The starting design was a 63-residue, three-helix minibinder modelled against protoporphyrinogen IX dehydrogenase [quinone] from Alteromonadales. Its first helix ran along the target's surface, while the other two rested against a largely hydrophobic helical stretch. Nothing here was measured: the structures were predicted, and every binding outcome was inferred from them.

Target sequence: MTMKTLVLYSSVDGQTLKIINYINEFIEGEKDLLDIDQDPDINFEQYDKVLIGASVRYGDVRKNVLTFVNKHHLALDKLPHAFFLVCLTARNPEKAKVENNTYMQKFIKNSQWQPKLSAVFAGALLYSKYNWWQTLIIQLIMKITGGSTDSSQDIELTNWSTVKVFSQQFSRLPMHK

Starting binder: QESAEEEIYDKLDAILEALQSGGSQEAMMEMIKEVLRIVRENGVNAEIEKDLEELLEALEKHQ

The two are predicted to dock like this:
């Protein structure tokens, strides 16, 4: 029997997808990768597991993700599943804990779906794509919050060892069907 | 004060997220002004206040 995994994402940059690509290396069998923002029509019965990855943009988990999980929470609850959130606050290890991450807690509070396995990861600062005023703002905020102010190259903030642990946990989830 | 400082850091992170989402310079400046207002009202940290003031001044010069 070939395992089939549904991988759903909502992202505005490449870092969420980069994390998904890493996690996919731990998933055996077939994988369908679908963009939540394209409003996909999904038959959940064909899948053995579900992974959902989302980013924070403009102060919240993207609305389409919340709408999607609220619409489909009964189907999601019937499958082994995991959820991860990408946000810059997770660069602080204490804020990378689910219980301490404001965006994850806000999502959980507003969601009818309560993911049983979840994680929060930091993304990246892509200085090569920023203009002068964007760089200035980012540098000052990083200074105030105790991070690197080096803008000479892109900075990947993702802690890949924590992504690896999450990937292994997801891969090991029991089958309920 | 700890609550106010946490609020300031959360709002600074929100500015980073908004910037990465394609927020305009004007929108970012308004968000920075809001943080500065909170810093001033709560007396949280004079160095943060000075840094935010200098940032706004630099941004305004180049508009």
């Amino acid at each position: 029997m070939t395992m089939k995994t549904l991988v759903l994402y909502s992202s505005v940059d490449g870092q969420t997808l980069k994390i998904i690509n890493y996690i996919n290396e731990f998933i055996e069998g077939e994988k369908d990768l679908l963009d939540i923002d394209q409003d996909p029509d999904i038959n959940f019965e064909q899948y053995d597991k579900v992974l959902i990855g989302a980013s924070v943009r403009y102060g919240d988990v993207r609305k389409n993700v919340l709408t999607f999980v609220n619409k489909h929470h009964l189907a999601l609850d019937k499958l082994p599943h995991a959820f991860f959130l990408v946000c810059l606050t997770a660069r602080n290890p204490e804020k990378a804990k689910v219980e301490n991450n404001t965006y994850m807690q806000k999502f959980i509070k507003n969601s009818q779906w309560q993911p049983k396995l979840s994680a929060v990861f930091a993304g990246a600062l892509l200085y090569s794509k920023y203009n002068w005023w964007q760089t200035l703002i980012i540098q000052l905020i990083m200074k105030i919050t105790g991070g690197s102010t080096d803008s000479s190259q892109d900075i990947e903030l993702t802690n890949w060892s924590t992504v690896k642990v999450f990937s292994q946990q997801f891969s090991r989830l029991p089958m309920h069907k | 004060q700890e609550s106010a400082e946490e609020e300031i850091y959360d709002k600074l992170d929100a500015i980073l997220e908004a910037l990465q989402s394609g927020g305009s310079q004007e929108a970012m400046m308004e968000m920075i002004k809001e943080v500065l207002r909170i810093v001033r009202e709560n007396g949280v940290n004079a160095e943060i206040e000075k840094d935010l003031e200098e940032l706004l001044e630099a941004l305004e010069k180049h508009q």

Each variant was compared with the template, meaning the best design so far.

The first variant changed serine 21 to arginine and leucine 59 to arginine. The serine had touched target Arg57 and hydrogen-bonded to target Tyr58's backbone, and the leucine had lain against target Trp132, Trp133 and Ile137. Once these edits were introduced, the binder became a far weaker one in the prediction. Neither arginine made steady contact. Charge probably suited the hydrophobic patch poorly, and may have been repelled near target Arg57.

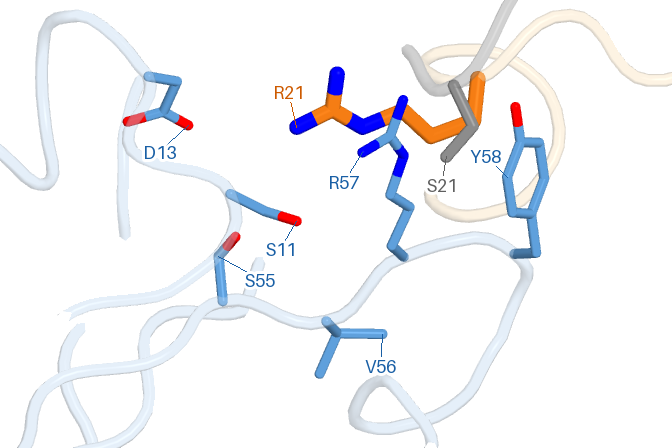
Serine 21 to arginine near target Arg57 and Tyr58, with the old side chain gray, the new one orange and target residues blue. Throughout, dashed lines are the polar contacts of just the one model drawn; a bond that most other predictions lack is treated as absent in the text.

Next came glutamate 17 to threonine and alanine 18 to isoleucine. The glutamate had touched target Val56 and Leu88, hydrogen-bonding to the latter's backbone, while the alanine had no steady partner. Against the template, predicted binding was a tie. The threonine hydrogen-bonded to target Tyr103 and the isoleucine reached target Tyr58, perhaps offsetting the lost backbone bond.

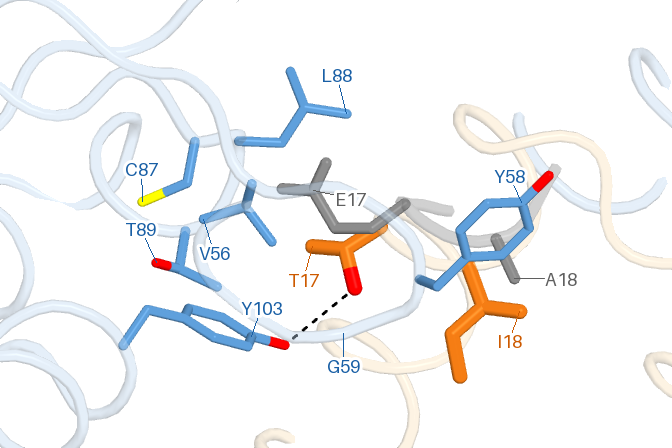
Glutamate 17 to threonine and alanine 18 to isoleucine, with target Val56, Tyr58, Leu88 and Tyr103.

Another variant paired alanine 18 to methionine, at that same unengaged position, with leucine 19 to valine, where the leucine had touched target Gln134, Ile137 and Ile138. When these went into the template, predicted binding improved. The valine kept the same partners, and the methionine settled against target Tyr58. Flexible methionine often fits aromatic rings well, though the gain could have come from either edit. Both were carried forward in the new template.

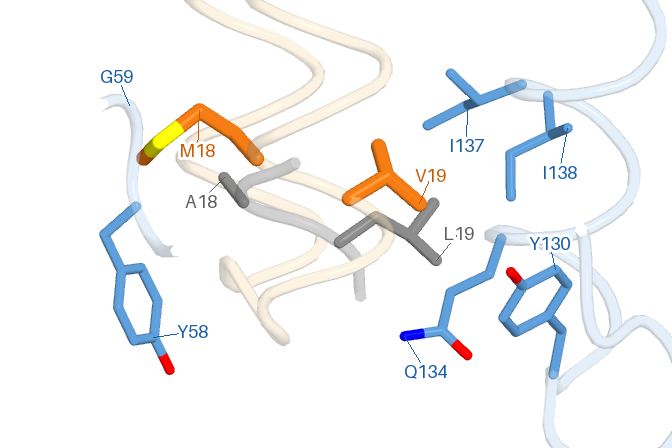
Alanine 18 to methionine and leucine 19 to valine, with target Tyr58, Gln134, Ile137 and Ile138.

Glutamine 20 to methionine was tried with serine 21 to alanine. The glutamine had touched target Leu88 and hydrogen-bonded to target Tyr130 and Ala124's backbone, while the serine had held target Arg57 and Tyr58. All told, this variant was predicted to bind more weakly. The methionine made only nonpolar contacts, with target Leu88, Leu125 and Tyr130. The alanine kept the main-chain bond to target Tyr58 but lacked the hydroxyl's bond, a plausible part of the cost.

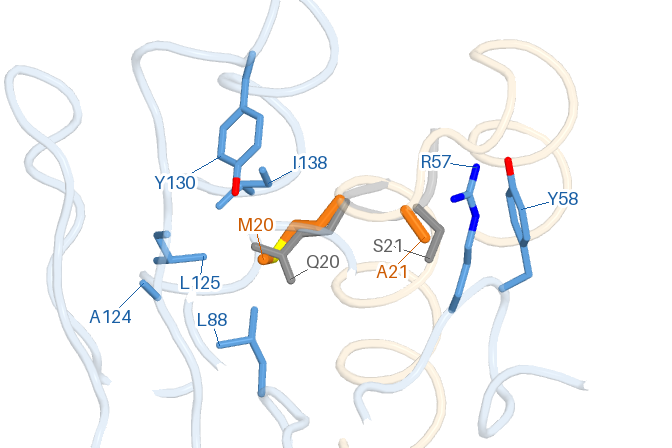
Glutamine 20 to methionine and serine 21 to alanine, with target Tyr58, Leu88, Ala124 and Tyr130.

Leucine 12 to isoleucine and leucine 16 to isoleucine followed. The former had touched target Ile141 and Ile144, the latter target Leu88, Ile138 and Ile141. With both introduced, the modelled binder was neither tighter nor weaker. The isoleucines retained those partners, and position 16 also reached target Met142. Similar hydrophobic bulk apparently served just as well.

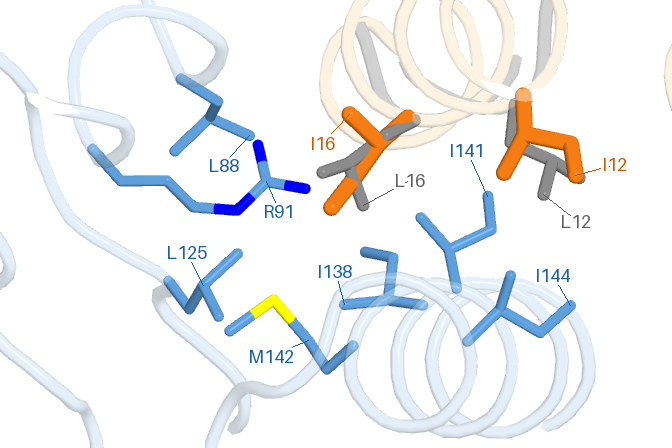
Leucine 12 to isoleucine and leucine 16 to isoleucine, with target Leu88, Ile138, Ile141 and Ile144.

Aspartate 51 to asparagine came with leucine 59 to alanine. The aspartate had touched target Leu140 and formed a salt bridge with target Lys143, and the leucine had covered target Trp132, Trp133 and Ile137. In predicted binding, the advantage went to the template by a wide margin. Neutral asparagine lost the salt bridge, and alanine no longer reached the target. Either loss could have been responsible.

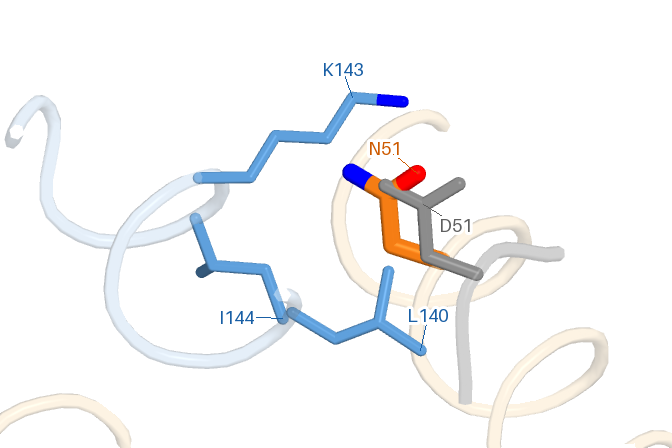
Aspartate 51 to asparagine, with target Leu140, Lys143 and Ile144.

The following variant changed aspartate 51 to glutamate, at that salt bridge, and leucine 52 to alanine, where the leucine had only grazed target Leu140 and Ile144. With these in the template, computed binding held steady. Glutamate preserved the bridge to target Lys143, and the alanine made no steady contact, suggesting that the leucine had contributed little.

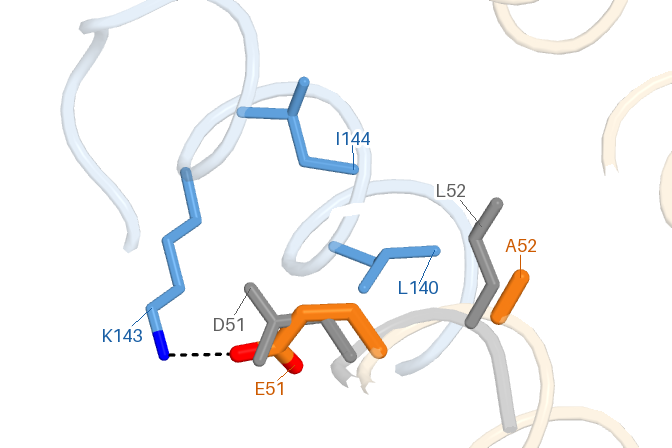
Aspartate 51 to glutamate and leucine 52 to alanine, with target Leu140, Lys143 and Ile144.

Glutamate 17 to alanine was combined with leucine 52 to phenylalanine. In this template, the glutamate had touched target Cys87, Leu88 and Tyr103 and bonded to Leu88's backbone, while the leucine was peripheral. Overall, the variant was expected to bind much more weakly. The phenylalanine engaged target Leu140 and Ile144, but the alanine scarcely reached anything. Unlike threonine, it offered no replacement hydrogen bond, although crowding by the new ring could also have contributed.

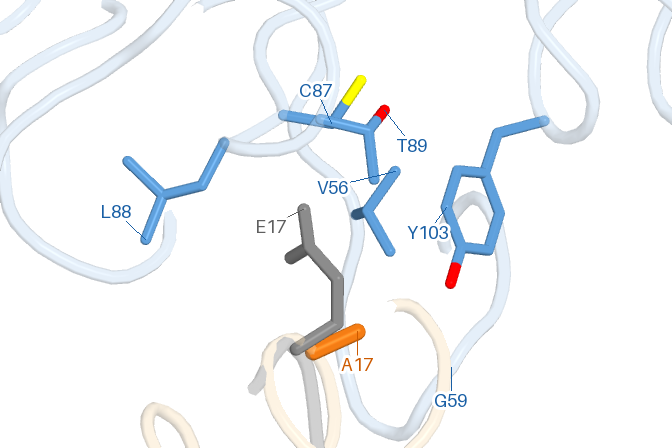
Glutamate 17 to alanine, with target Cys87, Leu88, Thr89 and Tyr103.

Then came glutamate 17 to arginine, again at the Leu88 backbone bond on the target, and methionine 28 to glutamate, where the methionine had touched target Trp133 and Ile137. These edits made for a much weaker predicted binder. The arginine lay against target Val56 and Arg57 instead, and the new glutamate kept only target Ile137. Binder Asp10 also lost its salt bridge to target Lys95. Both new charges were probably poorly placed.

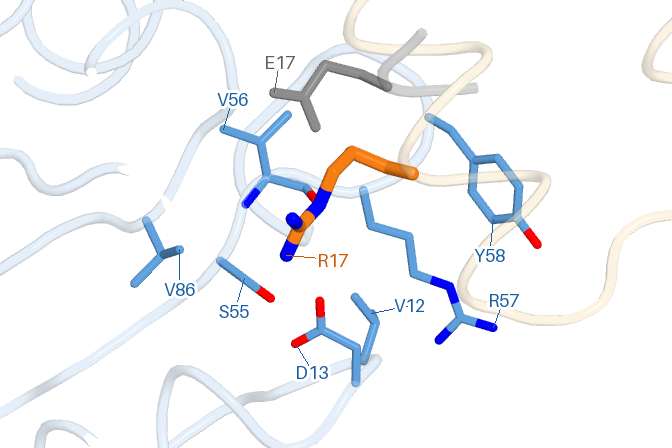
Glutamate 17 to arginine, with target Val56, Arg57 and Tyr58.

Tyrosine 9 to tryptophan accompanied leucine 55 to arginine. The tyrosine had touched target Ile144 and Thr145, and the leucine target Leu136, Ile137 and Leu140. The template held a large advantage in modelled binding. The tryptophan kept only target Thr145, and the arginine bonded to target Leu136's backbone but let go of Ile137. Binder Leu12 and Leu59 shed contacts too, suggesting a disturbed hydrophobic fit.

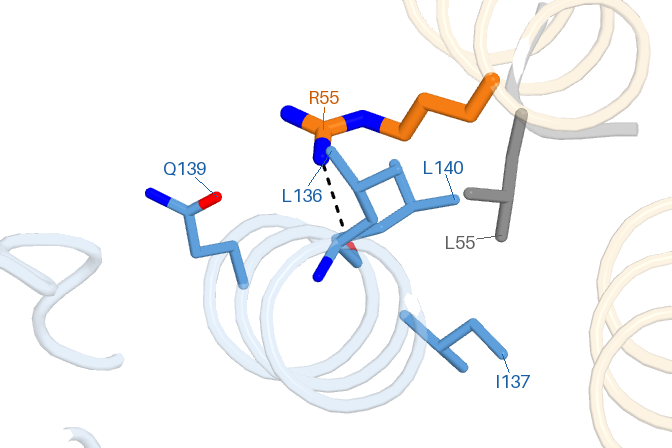
Leucine 55 to arginine, with target Leu136, Ile137 and Leu140.

Alanine 14 to phenylalanine was paired with glutamine 20 to alanine. The alanine had just brushed target Tyr103, and the glutamine had hydrogen-bonded to target Ala124 and Tyr130. When these were introduced, predicted binding improved. The ring rested on target Gly59, where the absence of a side chain may have left room, and binder Val19 gained a backbone hydrogen bond to target Gln134. Position 20 was left with only faint contact, so the glutamine's bonds seemed dispensable here, though neither edit was tested alone. This variant became the template.

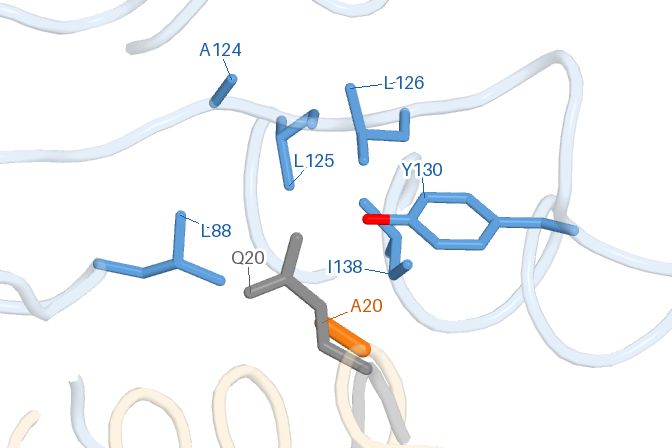
Glutamine 20 to alanine, with target Leu88, Ala124, Tyr130 and Ile138.

Aspartate 13 to glutamate and glycine 23 to glutamate came next. The aspartate had touched target Thr89 and formed a salt bridge with target Arg91, while the glycine, in a loop, had skimmed target Tyr58 and Trp133. All told, the variant was predicted to bind no differently. Position 13 kept its bridge and hydrogen-bonded to target Thr89, and position 23 reached target Tyr58. The contacts didn't explain why these additions brought no gain.

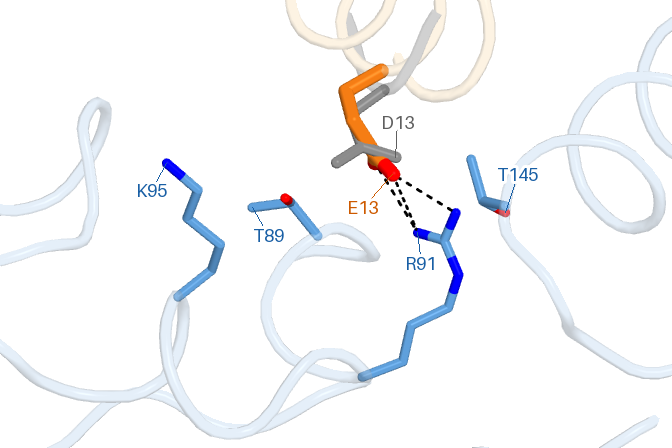
Aspartate 13 to glutamate, with target Thr89, Arg91 and Lys95.

Glutamate 34 to alanine, at a position with no steady target contact, was tried with aspartate 51 to glutamate, opposite target Lys143. The resulting binder was computed to be neither tighter nor weaker. The alanine stayed off the interface and the salt bridge survived, again suggesting that either acid would do.

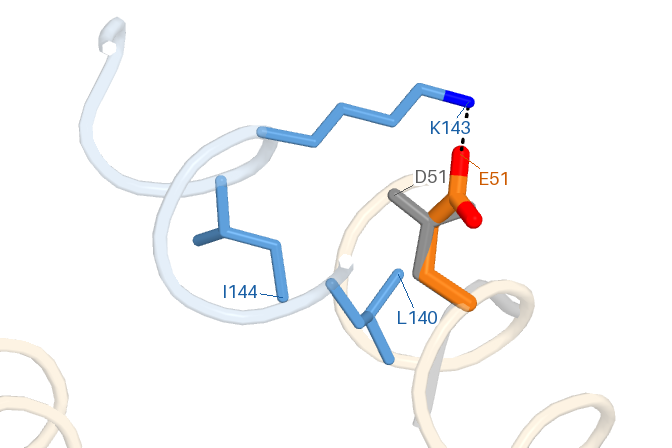
Aspartate 51 to glutamate, with target Leu140, Lys143 and Ile144.

Leucine 12 to isoleucine returned alongside isoleucine 48 to proline. Both old residues had touched target Ile144, and the leucine also target Ile141. The predicted advantage lay with the template. Both positions lost target Ile144, although binder Asp51 and Leu52 picked it up. Since isoleucine at 12 had been tolerated earlier, suspicion fell on the proline, which can distort a helix.

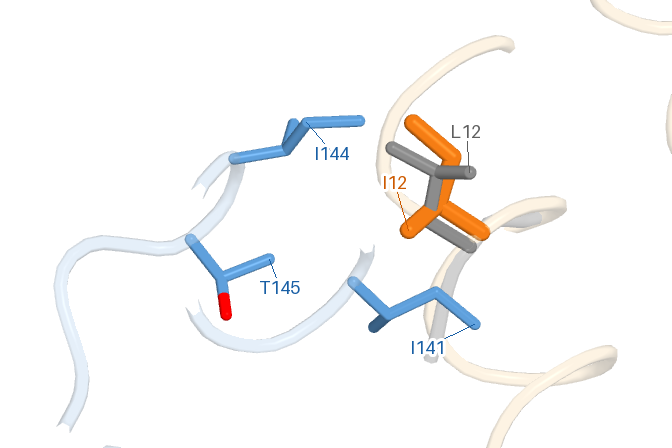
Leucine 12 to isoleucine, with target Ile141, Ile144 and Thr145.

Aspartate 13 to glutamate was also combined with aspartate 51 to glutamate, at the salt bridges to target Arg91 and Lys143 respectively. With both in the template, modelled binding held steady. These bridges persisted, probably because long basic side chains can adjust their reach, while the one from binder Asp10 to target Lys95 disappeared without evident cost.

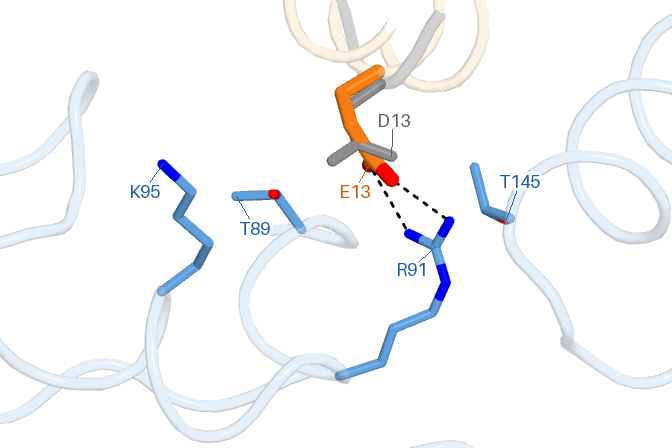
Aspartate 13 to glutamate, with target Thr89, Arg91 and Lys95.

Isoleucine 15 to phenylalanine came with serine 21 to threonine. The isoleucine had touched target Ile141, and the serine target Arg57 and Tyr58, hydrogen-bonding to the latter. On balance, this variant was predicted to bind more weakly. The phenylalanine added target Ile137, but the threonine lost target Tyr58 entirely. Its extra methyl may have spoiled the bonding geometry, or the ring may have shifted the helix.

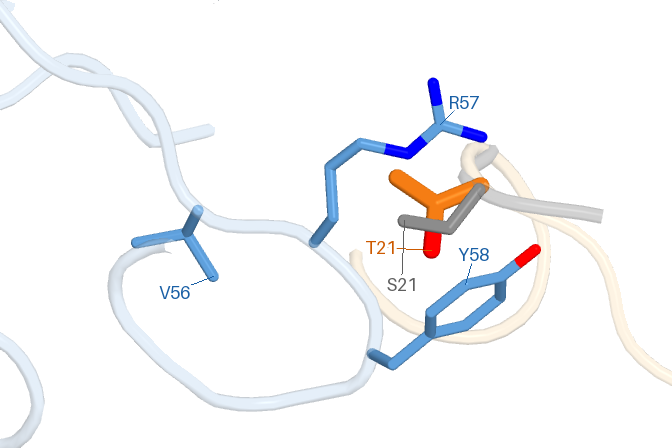
Serine 21 to threonine, with target Val56, Arg57 and Tyr58.

The best design overall carried alanine 14 to phenylalanine, alanine 18 to methionine, leucine 19 to valine and glutamine 20 to alanine. It was predicted to bind far better than the starting design, with a confidently modelled interface.

Final binder: QESAEEEIYDKLDFILEMVASGGSQEAMMEMIKEVLRIVRENGVNAEIEKDLEELLEALEKHQ

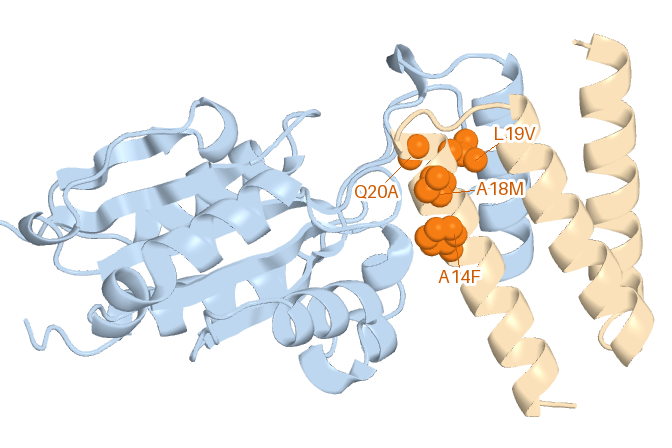
The final complex, with the target pale blue, the binder pale orange and side chains differing from the start as orange spheres.

For this target, the predictions favored hydrophobic side chains along its Trp132 to Ile144 stretch, supplied by binder positions 12, 15, 16, 19, 28, 32, 48, 55 and 59, with Tyr9 at one end. They also favored phenylalanine at binder position 14 over target Gly59, together with alanine at 20, and methionine at 18 against target Tyr58, together with valine at 19.

Among the binder's polar positions, the models preferred serine at 21 for target Tyr58's backbone and a hydrogen-bonding glutamate at 17 near target Leu88, with threonine a possible substitute. Either acid served at 13 and 51, facing target Arg91 and Lys143.

Although every edit was tested in a pair, the predictions argued against charges at binder positions 28, 55 and 59, arginine near target Arg57, alanine at 17 or 59, proline at 48, and removing the charge at 51.